The starting design is a 68-residue minibinder that lays its third helix across an osmotin thaumatin-like protein from Cantharellales.

Target sequence: MFSLQKLAVSALLFVGSASAAHTFNLVNRCGSGVPLLVHNWGRTPYTGAQPGTVGAGQTRTLTMPDGWNGRICHNVGGCGNSCYGSCSMTEFNLDTGDFYTPQAYDISNIQGYTIAQSISVANDGGCQSVTCRAANCPCSQAYPIGDLSGCGNDSPVRACGAGAKAFTITCC

Starting binder: MKKTPEEIKEIFVDAFVEATGGKVTAEEAAEFYETGEPPQPERLRDGIGVSQALSRALLKARRALEEQ

Backbone model:
Amino acid sequence: MFSLQKLAVSALLFVGSASAAHTFNLVNRCGSGVPLLVHNWGRTPYTGAQPGTVGAGQTRTLTMPDGWNGRICHNVGGCGNSCYGSCSMTEFNLDTGDFYTPQAYDISNIQGYTIAQSISVANDGGCQSVTCRAANCPCSQAYPIGDLSGCGNDSPVRACGAGAKAFTITCC
Amino acid sequence: MKKTPEEIKEIFVDAFVEATGGKVTAEEAAEFYETGEPPQPERLRDGIGVSQALSRALLKARRALEEQ
């Protein structure tokens, strides 16, 4: 029977905890509170507490599930408490299997610009950062306000390898 | 000359269907418009691209409202 190799193969067929969650640090460097809303797009949903208003100079940490596809928007009156209105947002597709790169993320001001933001990944230098501090950032950094036709070959989307990421989303 | 609420919805639906290349059907886009619930994600193979398509459909509908 019974080699250690056969036991190892059998153990590989029993994948326990399948998914690595992602850490999201929502950092507010603005001089006032920043209301943020997590909006699930469809895959594995975030079901934890909404971040609410992150106080000036404060950080709110979320655990996003493996397979999360969603957006985080600046939840001001223009966004209507749903991320469907006029506001800045960040977008994420994380280990869903739907995109040919395991992680994909961007800053989007298509629907409106209401706050400066950046995205960086603390635990993986292969995940490039993006920063946008204006409505009309170049496509290499964000989807600019009102962009109906896309950014062509200068896609704002950043991509990197699979596995748990420590995202930092900074406002101001 | 104001557009009716139904005309605004149709602008959204057409834009969302077109921007997804038909991956979101008109019925699904209409249901999403009414409920706010995203379409079933299993069929949507490019979730970040569909999010961009949603943003553009919302923008087109908003601009149609603003033209009144």
């Amino acid at each position: 029977m019974f080699s250690l190799q056969k036991l190892a193969v059998s153990a590989l067929l029993f994948v326990g905890s399948a998914s690595a969650a992602h850490t999201f640090n929502l950092v507010n460097r603005c001089g006032s509170g920043v209301p943020l809303l997590v909006h699930n797009w469809g895959r594995t949903p975030y079901t934890g507490a909404q971040p609410g208003t992150v106080g000036a100079g404060q950080t709110r940490t979320l655990t996003m599930p493996d397979g999360w596809n969603g957006r985080i928007c600046h939840n001001v009156g223009g966004c209507g408490n749903s991320c469907y209105g006029s506001c800045s947002m960040t977008e994420f597709n994380l280990d869903t299997g739907d995109f040919y790169t395991p992680q994909a993320y961007d800053i989007s001001n298509i629907q409106g610009y209401t706050i400066a933001q950046s995205i960086s990944v603390a635990n993986d230098g292969g995940c490039q950062s993006v920063t946008c501090r204006a409505a009309n950032c170049p496509c290499s950094q964000a989807y600019p306000i009102g962009d109906l036709s896309g950014c062509g070959n200068d896609s704002p989307v950043r991509a990197c390898g699979a596995g748990a990421k420590a995202f930092t989303i900074t406002c101001c | 000359m104001k557009k009716t609420p139904e005309e605004i919805k149709e602008i959204f639906v057409d834009a969302f269907v077109e921007a997804t290349g038909g991956k979101v059907t008109a019925e699904e886009a209409a249901e999403f418009y009414e409920t706010g619930e995203p379409p079933q994600p299993e069929r949507l193979r490019d979730g970040i691209g569909v999010s961009q398509a949603l943003s553009r459909a919302l923008l087109k509908a908003r601009r149609a409202l603003e033209e009144q």

The beginning of that helix meets the target's strands around Arg71 and Glu91, while its later turns reach the loops bearing Ile110, Gln111 and Leu148. The binder's second helix and the following loop lie by target Trp41, Arg43 and Tyr84. All structures are computed, as is each verdict on whether a change strengthens, weakens or maintains binding; nothing is measured. Every change is made to the incumbent, the best binder so far.

## Trial 1

Binder Pro41 grazes target Arg43, while binder Arg56 rests on target Ile110 and Leu148 and forms a salt bridge with Asp147. What does P41A+R56H do?

The modelled interface deteriorates sharply, leaving no reliable pose. Histidine may be too short to replace arginine's contacts, but neither change is tested alone.

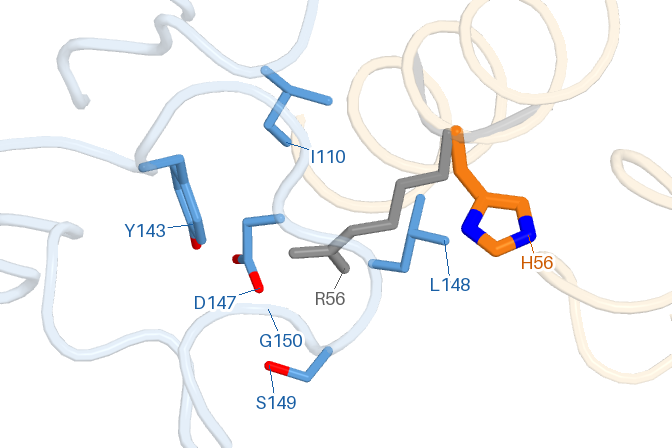
R56H near target Ile110, Asp147 and Leu148, with the old side chain gray, the new one orange and target residues blue. In every panel, a dashed line is a polar contact in that particular model; the description keeps to bonds found in a majority of the models.

## Trial 2

In the binder, loop residue Glu42 pairs with target Arg43, and helical Arg63 brushes target Gly146 and Leu148. How does E42Q+R63K fare?

It is expected to hurt. Gln42 hardly reaches target Arg43, and Lys63 finds no lasting partner. Losing the salt bridge is a plausible cause, since glutamine has no charge.

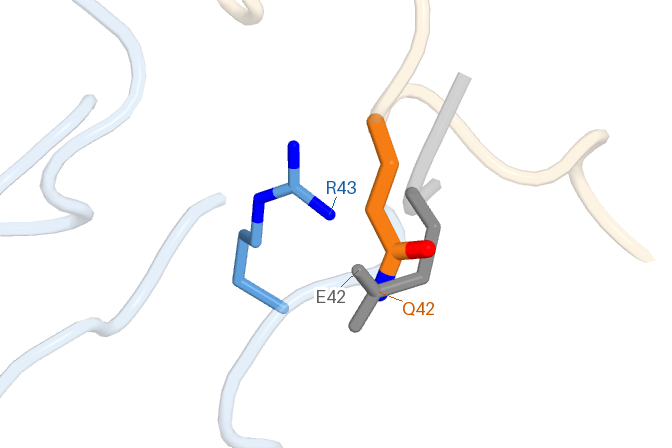
E42Q beside target Arg43.

## Trial 3

On the binder's third helix, Leu54 lies against target Trp41 and Tyr84, and Leu58 against that same tyrosine. What follows from L54R+L58V?

The pair is expected to hurt badly, and the binder cannot be placed with confidence. A charge and a shorter side chain together probably spoil the nonpolar cover over these rings.

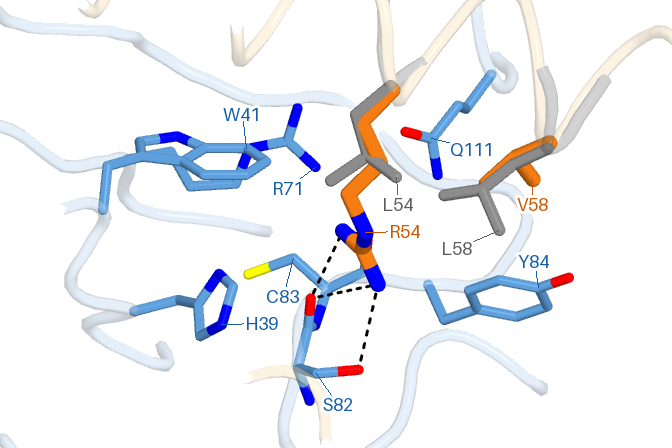
L54R+L58V near target Trp41, Arg71 and Tyr84.

## Trial 4

Late in the third helix, binder Arg62 hydrogen-bonds to the backbone of target Gln111. What is the effect of R62F?

The modelled interface deteriorates. Phe62 settles on target Gly85, and binder Phe32 stops resting on target Tyr84. Phenylalanine's side chain cannot donate the hydrogen bond, which likely contributes.

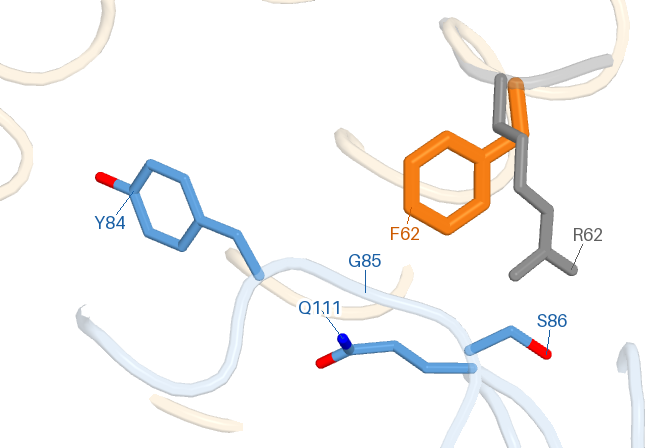
R62F beside target Tyr84, Gly85 and Gln111.

## Trial 5

Midway along that helix, binder Ser55 nestles against target Ile110 and Gln111, hydrogen-bonding to Arg71 and Gln111. Does S55T help, hurt or make no difference?

It is expected to hurt greatly, and no trustworthy pose emerges. Threonine keeps the hydroxyl, so the likely trouble is its extra methyl, which could crowd the site or strain the helix.

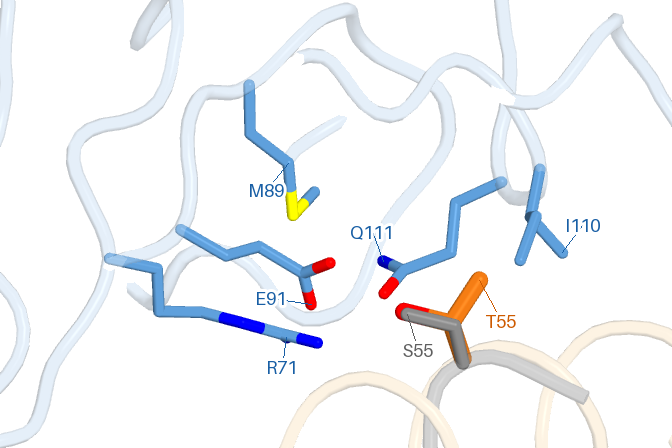
S55T overlaid on the earlier design's pose, near target Arg71, Ile110 and Gln111.

## Trial 6

Binder Ile48 sits on the target's strands at Glu91, Phe92, Asn93 and Ala104, and binder Arg56 engages target Ile110, Asp147 and Leu148. What comes of I48W+R56I?

The modelled interface deteriorates. Trp48 spreads farther, reaching target Phe99, Tyr105, Asp106 and Val157, but Ile56 keeps only target Leu148. Either the large ring or the losses at position 56 could be responsible.

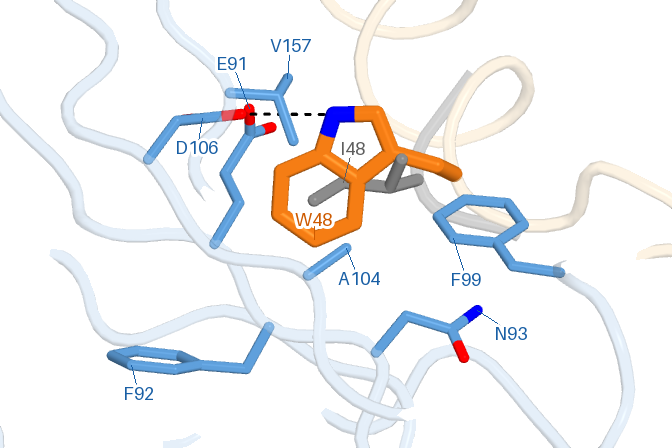
I48W among target Phe92, Phe99, Ala104 and Val157.

## Trial 7

One turn from Ile48 and its patch around target Phe92, binder Ser51 hydrogen-bonds to target Arg71 and Glu91. What happens with I48M+S51Y?

The modelled interface improves, and this becomes the incumbent. Met48 keeps the patch and adds target Tyr105 and Val157. Tyr51 lies against target Trp41, Gly70, Arg71 and Glu91, hydrogen-bonding to Asn69 and the backbones of Gly70 and Phe92. Together they seem to fill the strand surface more completely.

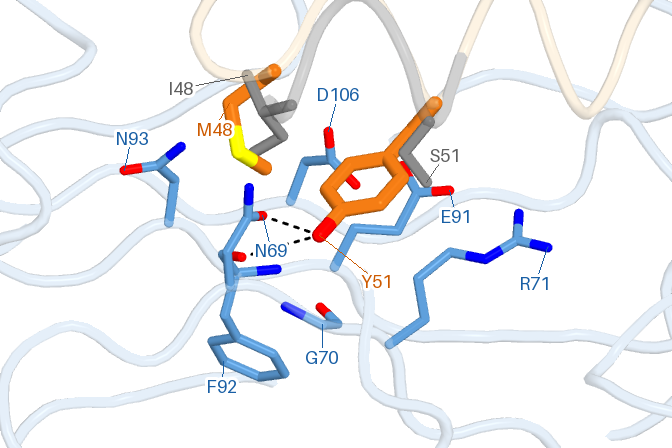
I48M+S51Y against target Asn69, Gly70, Glu91 and Phe92.

## Trial 8

Binder Pro41 now leans on target Gly42 and Arg43, and binder Leu58 on target Tyr84. How does P41I+L58D compare?

It is expected to hurt. Ile41 has no stable contact, while Asp58 touches target Tyr84 and Gln111 and bonds to the Gly85 backbone. Hydrogen bonds from binder Gly36 to target Tyr84 and binder Arg62 to target Ser86 disappear, though that arginine gains one to target Gly85. A disturbed loop or a partly buried charge may outweigh the gains.

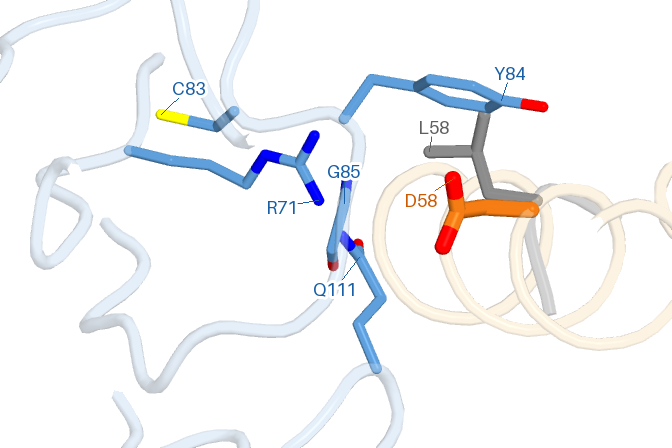
L58D beside target Tyr84, Gly85 and Gln111.

## Trial 9

In this incumbent, binder Arg56 rests on target Leu148 and bonds to its backbone. What does R56F do?

The modelled interface holds about level, so the incumbent stays. Phe56 still covers target Leu148, suggesting that nonpolar contact is much of this position's job. Some hydrogen bonds vanish elsewhere, perhaps offset by binder Arg45 meeting target Arg43 and Asp98.

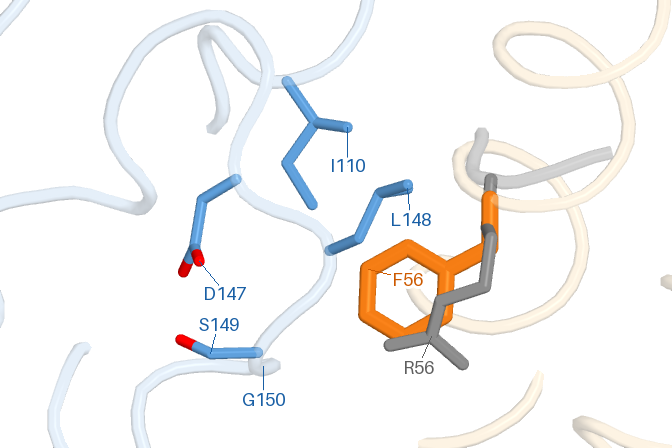
R56F near target Ile110, Asp147 and Leu148.

## Trial 10

Binder Arg62 bonds to target Ser86 and the Gln111 backbone, while binder Arg63 skims target Gly146 and Leu148. Where does R62M+R63V lead?

The modelled interface deteriorates markedly. Neither new residue holds on to the target, and the binder's loop loses a hydrogen bond to target Tyr84 and its salt bridge to Arg43. As with R62F, removing the hydrogen-bond donor at position 62 probably contributes.

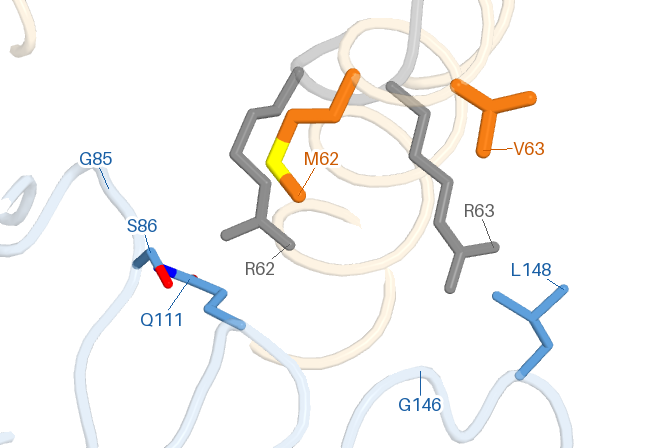
R62M+R63V near target Ser86, Gln111 and Leu148.

## Trial 11

Binder Tyr51 occupies the site by target Trp41, Gly70 and Glu91, and binder Ser55 bonds to target Arg71 and Gln111. What is predicted for Y51H+S55Q?

The pair is expected to hurt severely, with no dependable placement of the binder. Histidine may fall short of tyrosine's partners, and glutamine may be too large for serine's place.

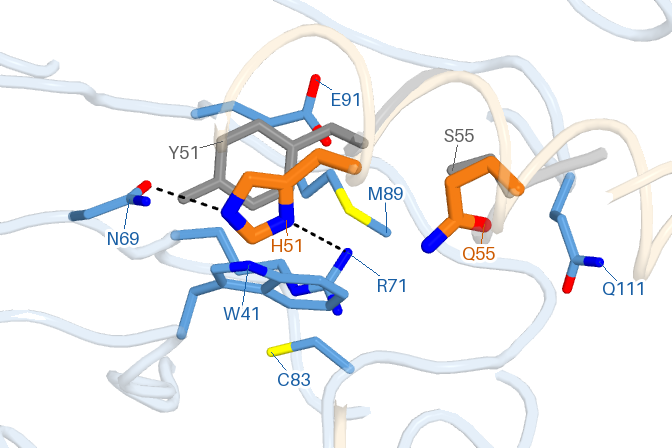
Y51H+S55Q among target Trp41, Arg71, Glu91 and Gln111.

## Trial 12

Binder Pro41 touches target Gly42 and Arg43, and binder Tyr51 bonds to target Asn69, Gly70 and Phe92. How does P41S+Y51S turn out?

The modelled interface deteriorates. Ser41 only grazes target Arg43. Ser51 touches target Trp41 and bonds to Glu91 but misses tyrosine's hydrogen-bond partners, a likely cost that cannot be separated here from the loop change.

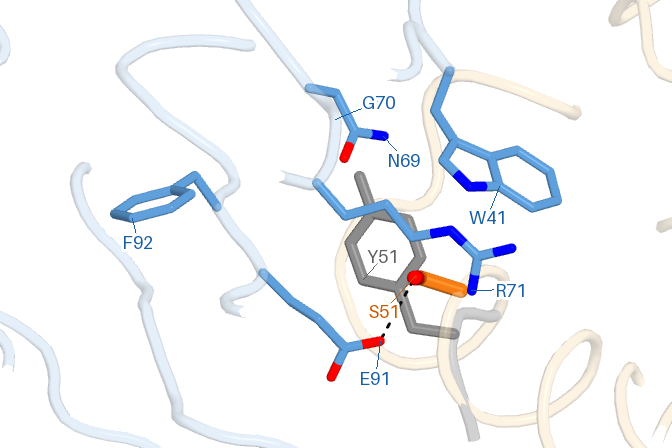
Y51S beside target Trp41, Asn69 and Glu91.

## Trial 13

On the binder's second helix, Phe32 contacts target Trp41 and Tyr84, and the backbone of binder loop residue Gly47 bonds to target Asn93. What does F32M+G47S bring?

It is expected to help, and both changes join the incumbent. Met32 keeps target Trp41 and a backbone bond to Tyr84, while Ser47 scarcely meets target Asn93. Binder Met48 gains target Asp106, but binder Gly36 loses its bond to target Tyr84. These contacts do not explain the improvement.

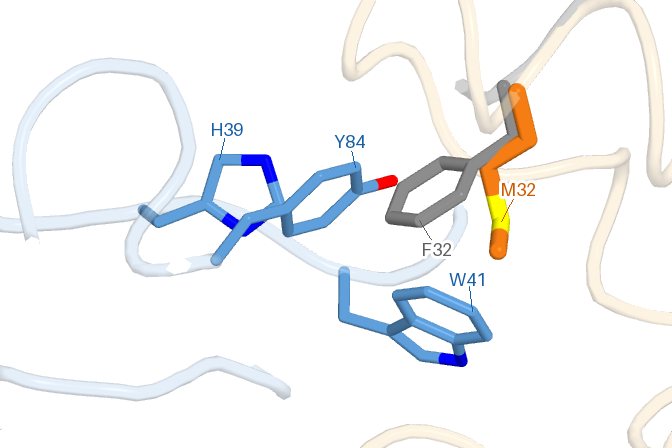
F32M near target His39, Trp41 and Tyr84.

## Trial 14

Binder Tyr51 bonds to the target's backbone at Gly70 and Phe92, and binder Arg56 again pairs with target Asp147. What results from Y51W+R56D?

The modelled interface deteriorates steeply, and the pose becomes uncertain. Tryptophan is bulkier and lacks the hydroxyl, while aspartate would bring a like charge toward target Asp147. Either could be at fault.

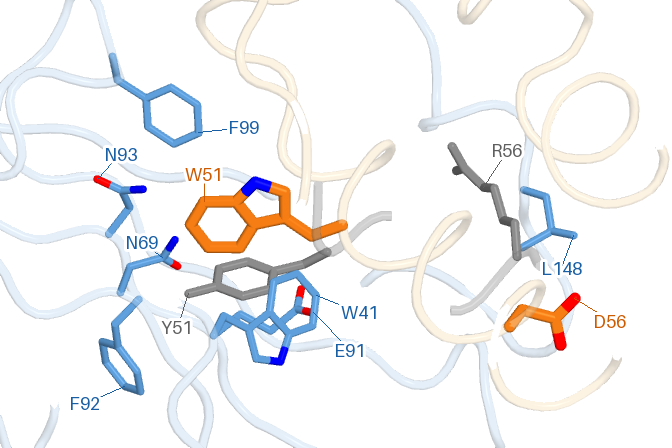
Y51W+R56D with target Trp41, Glu91, Phe92 and Leu148.

## Trial 15

Binder Ser55 bonds to target Arg71 and Gln111, and binder Arg62 to target Ser86 and the Gln111 backbone. How does S55T+R62K fare?

It is expected to hurt considerably. Thr55 still touches target Ile110 and Gln111 but loses serine's hydrogen bonds, and Lys62 retains only target Ser86. Contacts with target His39, Trp41 and Tyr84 also drop away elsewhere. Given trial 5, threonine is the stronger suspect.

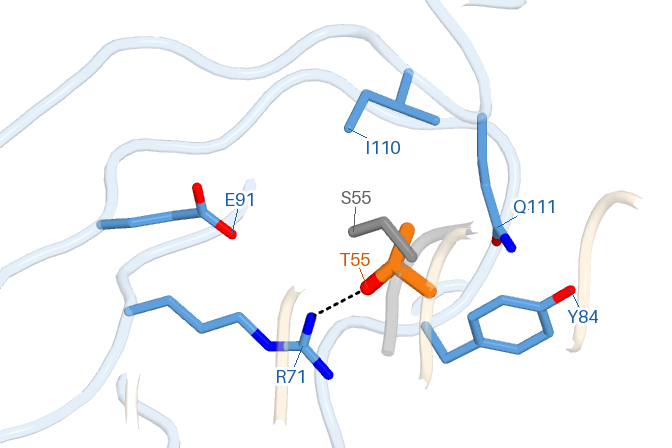
S55T beside target Arg71, Ile110 and Gln111.

## Trial 16

Binder Tyr51 lies against target Trp41, Gly70, Arg71 and Glu91. What does Y51S do alone?

The modelled interface deteriorates. Ser51 hydrogen-bonds to target Trp41 and Glu91, but the bonds to the Gly70 and Phe92 backbones are gone. This single reversal suggests that tyrosine's bulk and reach matter in their own right.

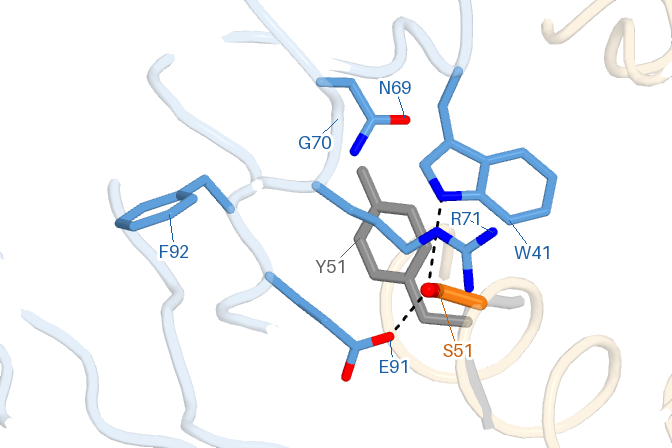
Y51S among target Trp41, Gly70, Glu91 and Phe92.

## Trial 17

Binder Leu58 rests on target Tyr84, two turns from where binder Tyr51 meets target Trp41 and Glu91. What about Y51S+L58I?

This pair is expected to hurt a great deal. Ser51 has only a bond to target Glu91, while Ile58 touches target Tyr84 and Gln111. The drop exceeds that of Y51S alone, so isoleucine probably adds a cost, perhaps by branching close to the helix backbone.

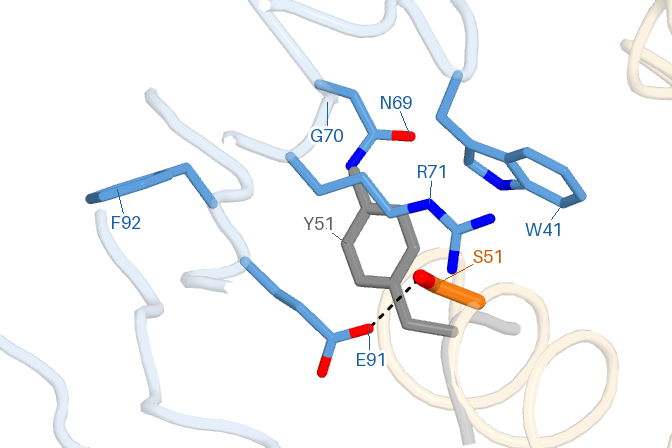
Y51S near target Trp41, Arg71 and Glu91.

## Trial 18

Early in the third helix, binder Val50 touches target Trp41. What is the effect of V50K?

The modelled interface improves, giving a new incumbent. Lys50 stays against target Trp41 and adds hydrogen bonds to Asn69 and Asn93. Its hydrocarbon stem apparently does valine's job while its amino tip reaches polar partners.

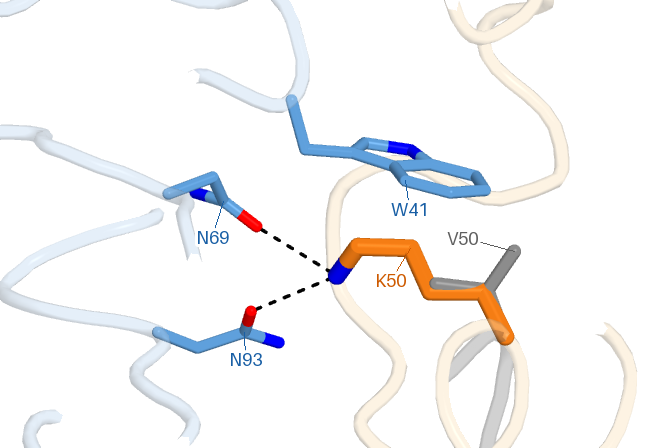
V50K beside target Trp41, Asn69 and Asn93.

## Trial 19

Binder Met48 spans target Glu91, Asn93, Ala104, Tyr105, Asp106 and Val157. How does M48I compare?

It is expected to hurt, so methionine stays. Ile48 reaches only target Phe92, Ala104 and Val157, and binder Lys50 loses its bond to target Asn69. Binder Arg45 also approaches the like-charged target Arg43. Methionine's longer, flexible chain probably follows this surface better.

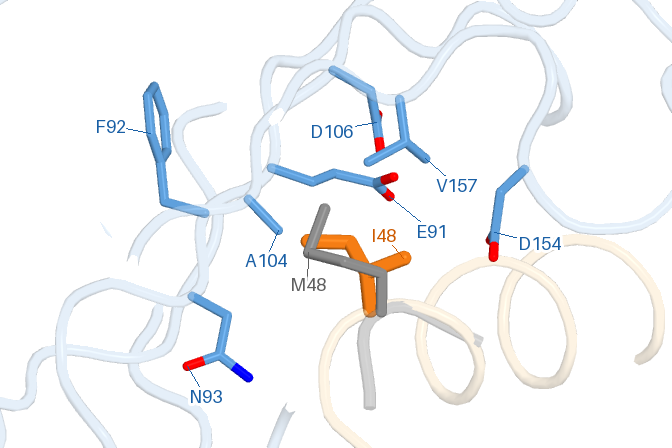
M48I against target Phe92, Ala104, Asp106 and Val157.

## The resulting design

The best design overall carries F32M+G47S+I48M+V50K+S51Y, from trials 7, 13 and 18. Its modelled interface improves greatly on the start and is predicted with confidence.

Final binder: MKKTPEEIKEIFVDAFVEATGGKVTAEEAAEMYETGEPPQPERLRDSMGKYQALSRALLKARRALEEQ

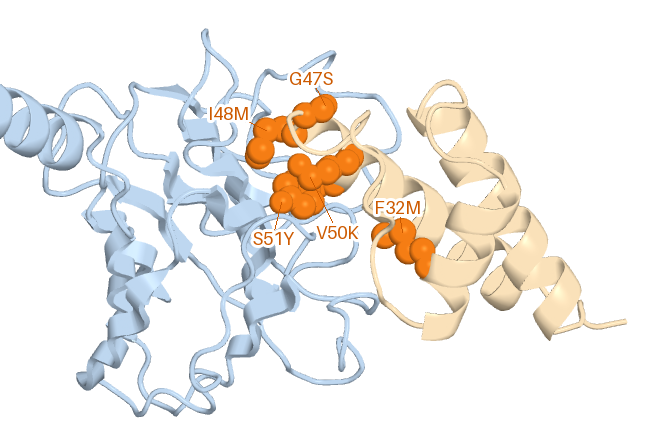
The final complex, with the target pale blue, the binder pale orange and side chains that differ from the start as orange spheres.

## What this target wants

The predictions favor a third helix that fills the target's strand surface. That means flexible methionine at binder position 48, lysine at 50 to link target Trp41 with Asn69 and Asn93, and tyrosine at 51 to reach the target's backbone. A single-change trial supports each of these, whereas binder Met32 and Ser47 are supported only as a pair.

Farther along the binder, they favor a small serine at 55 for target Arg71 and Gln111, and arginine at 62 for the target's Gln111 backbone. Leucines at binder positions 54 and 58 appear to suit the target's Trp41 and Tyr84 patch, though that evidence comes from paired changes. Binder position 56 accepts arginine or phenylalanine against target Leu148.

The clearest things to avoid in the binder are threonine at 55, a nonpolar residue at 62, serine at 51 and isoleucine at 48. Paired trials also caution against charges at 54 or 58, an acid at 56, and histidine or tryptophan in place of Tyr51.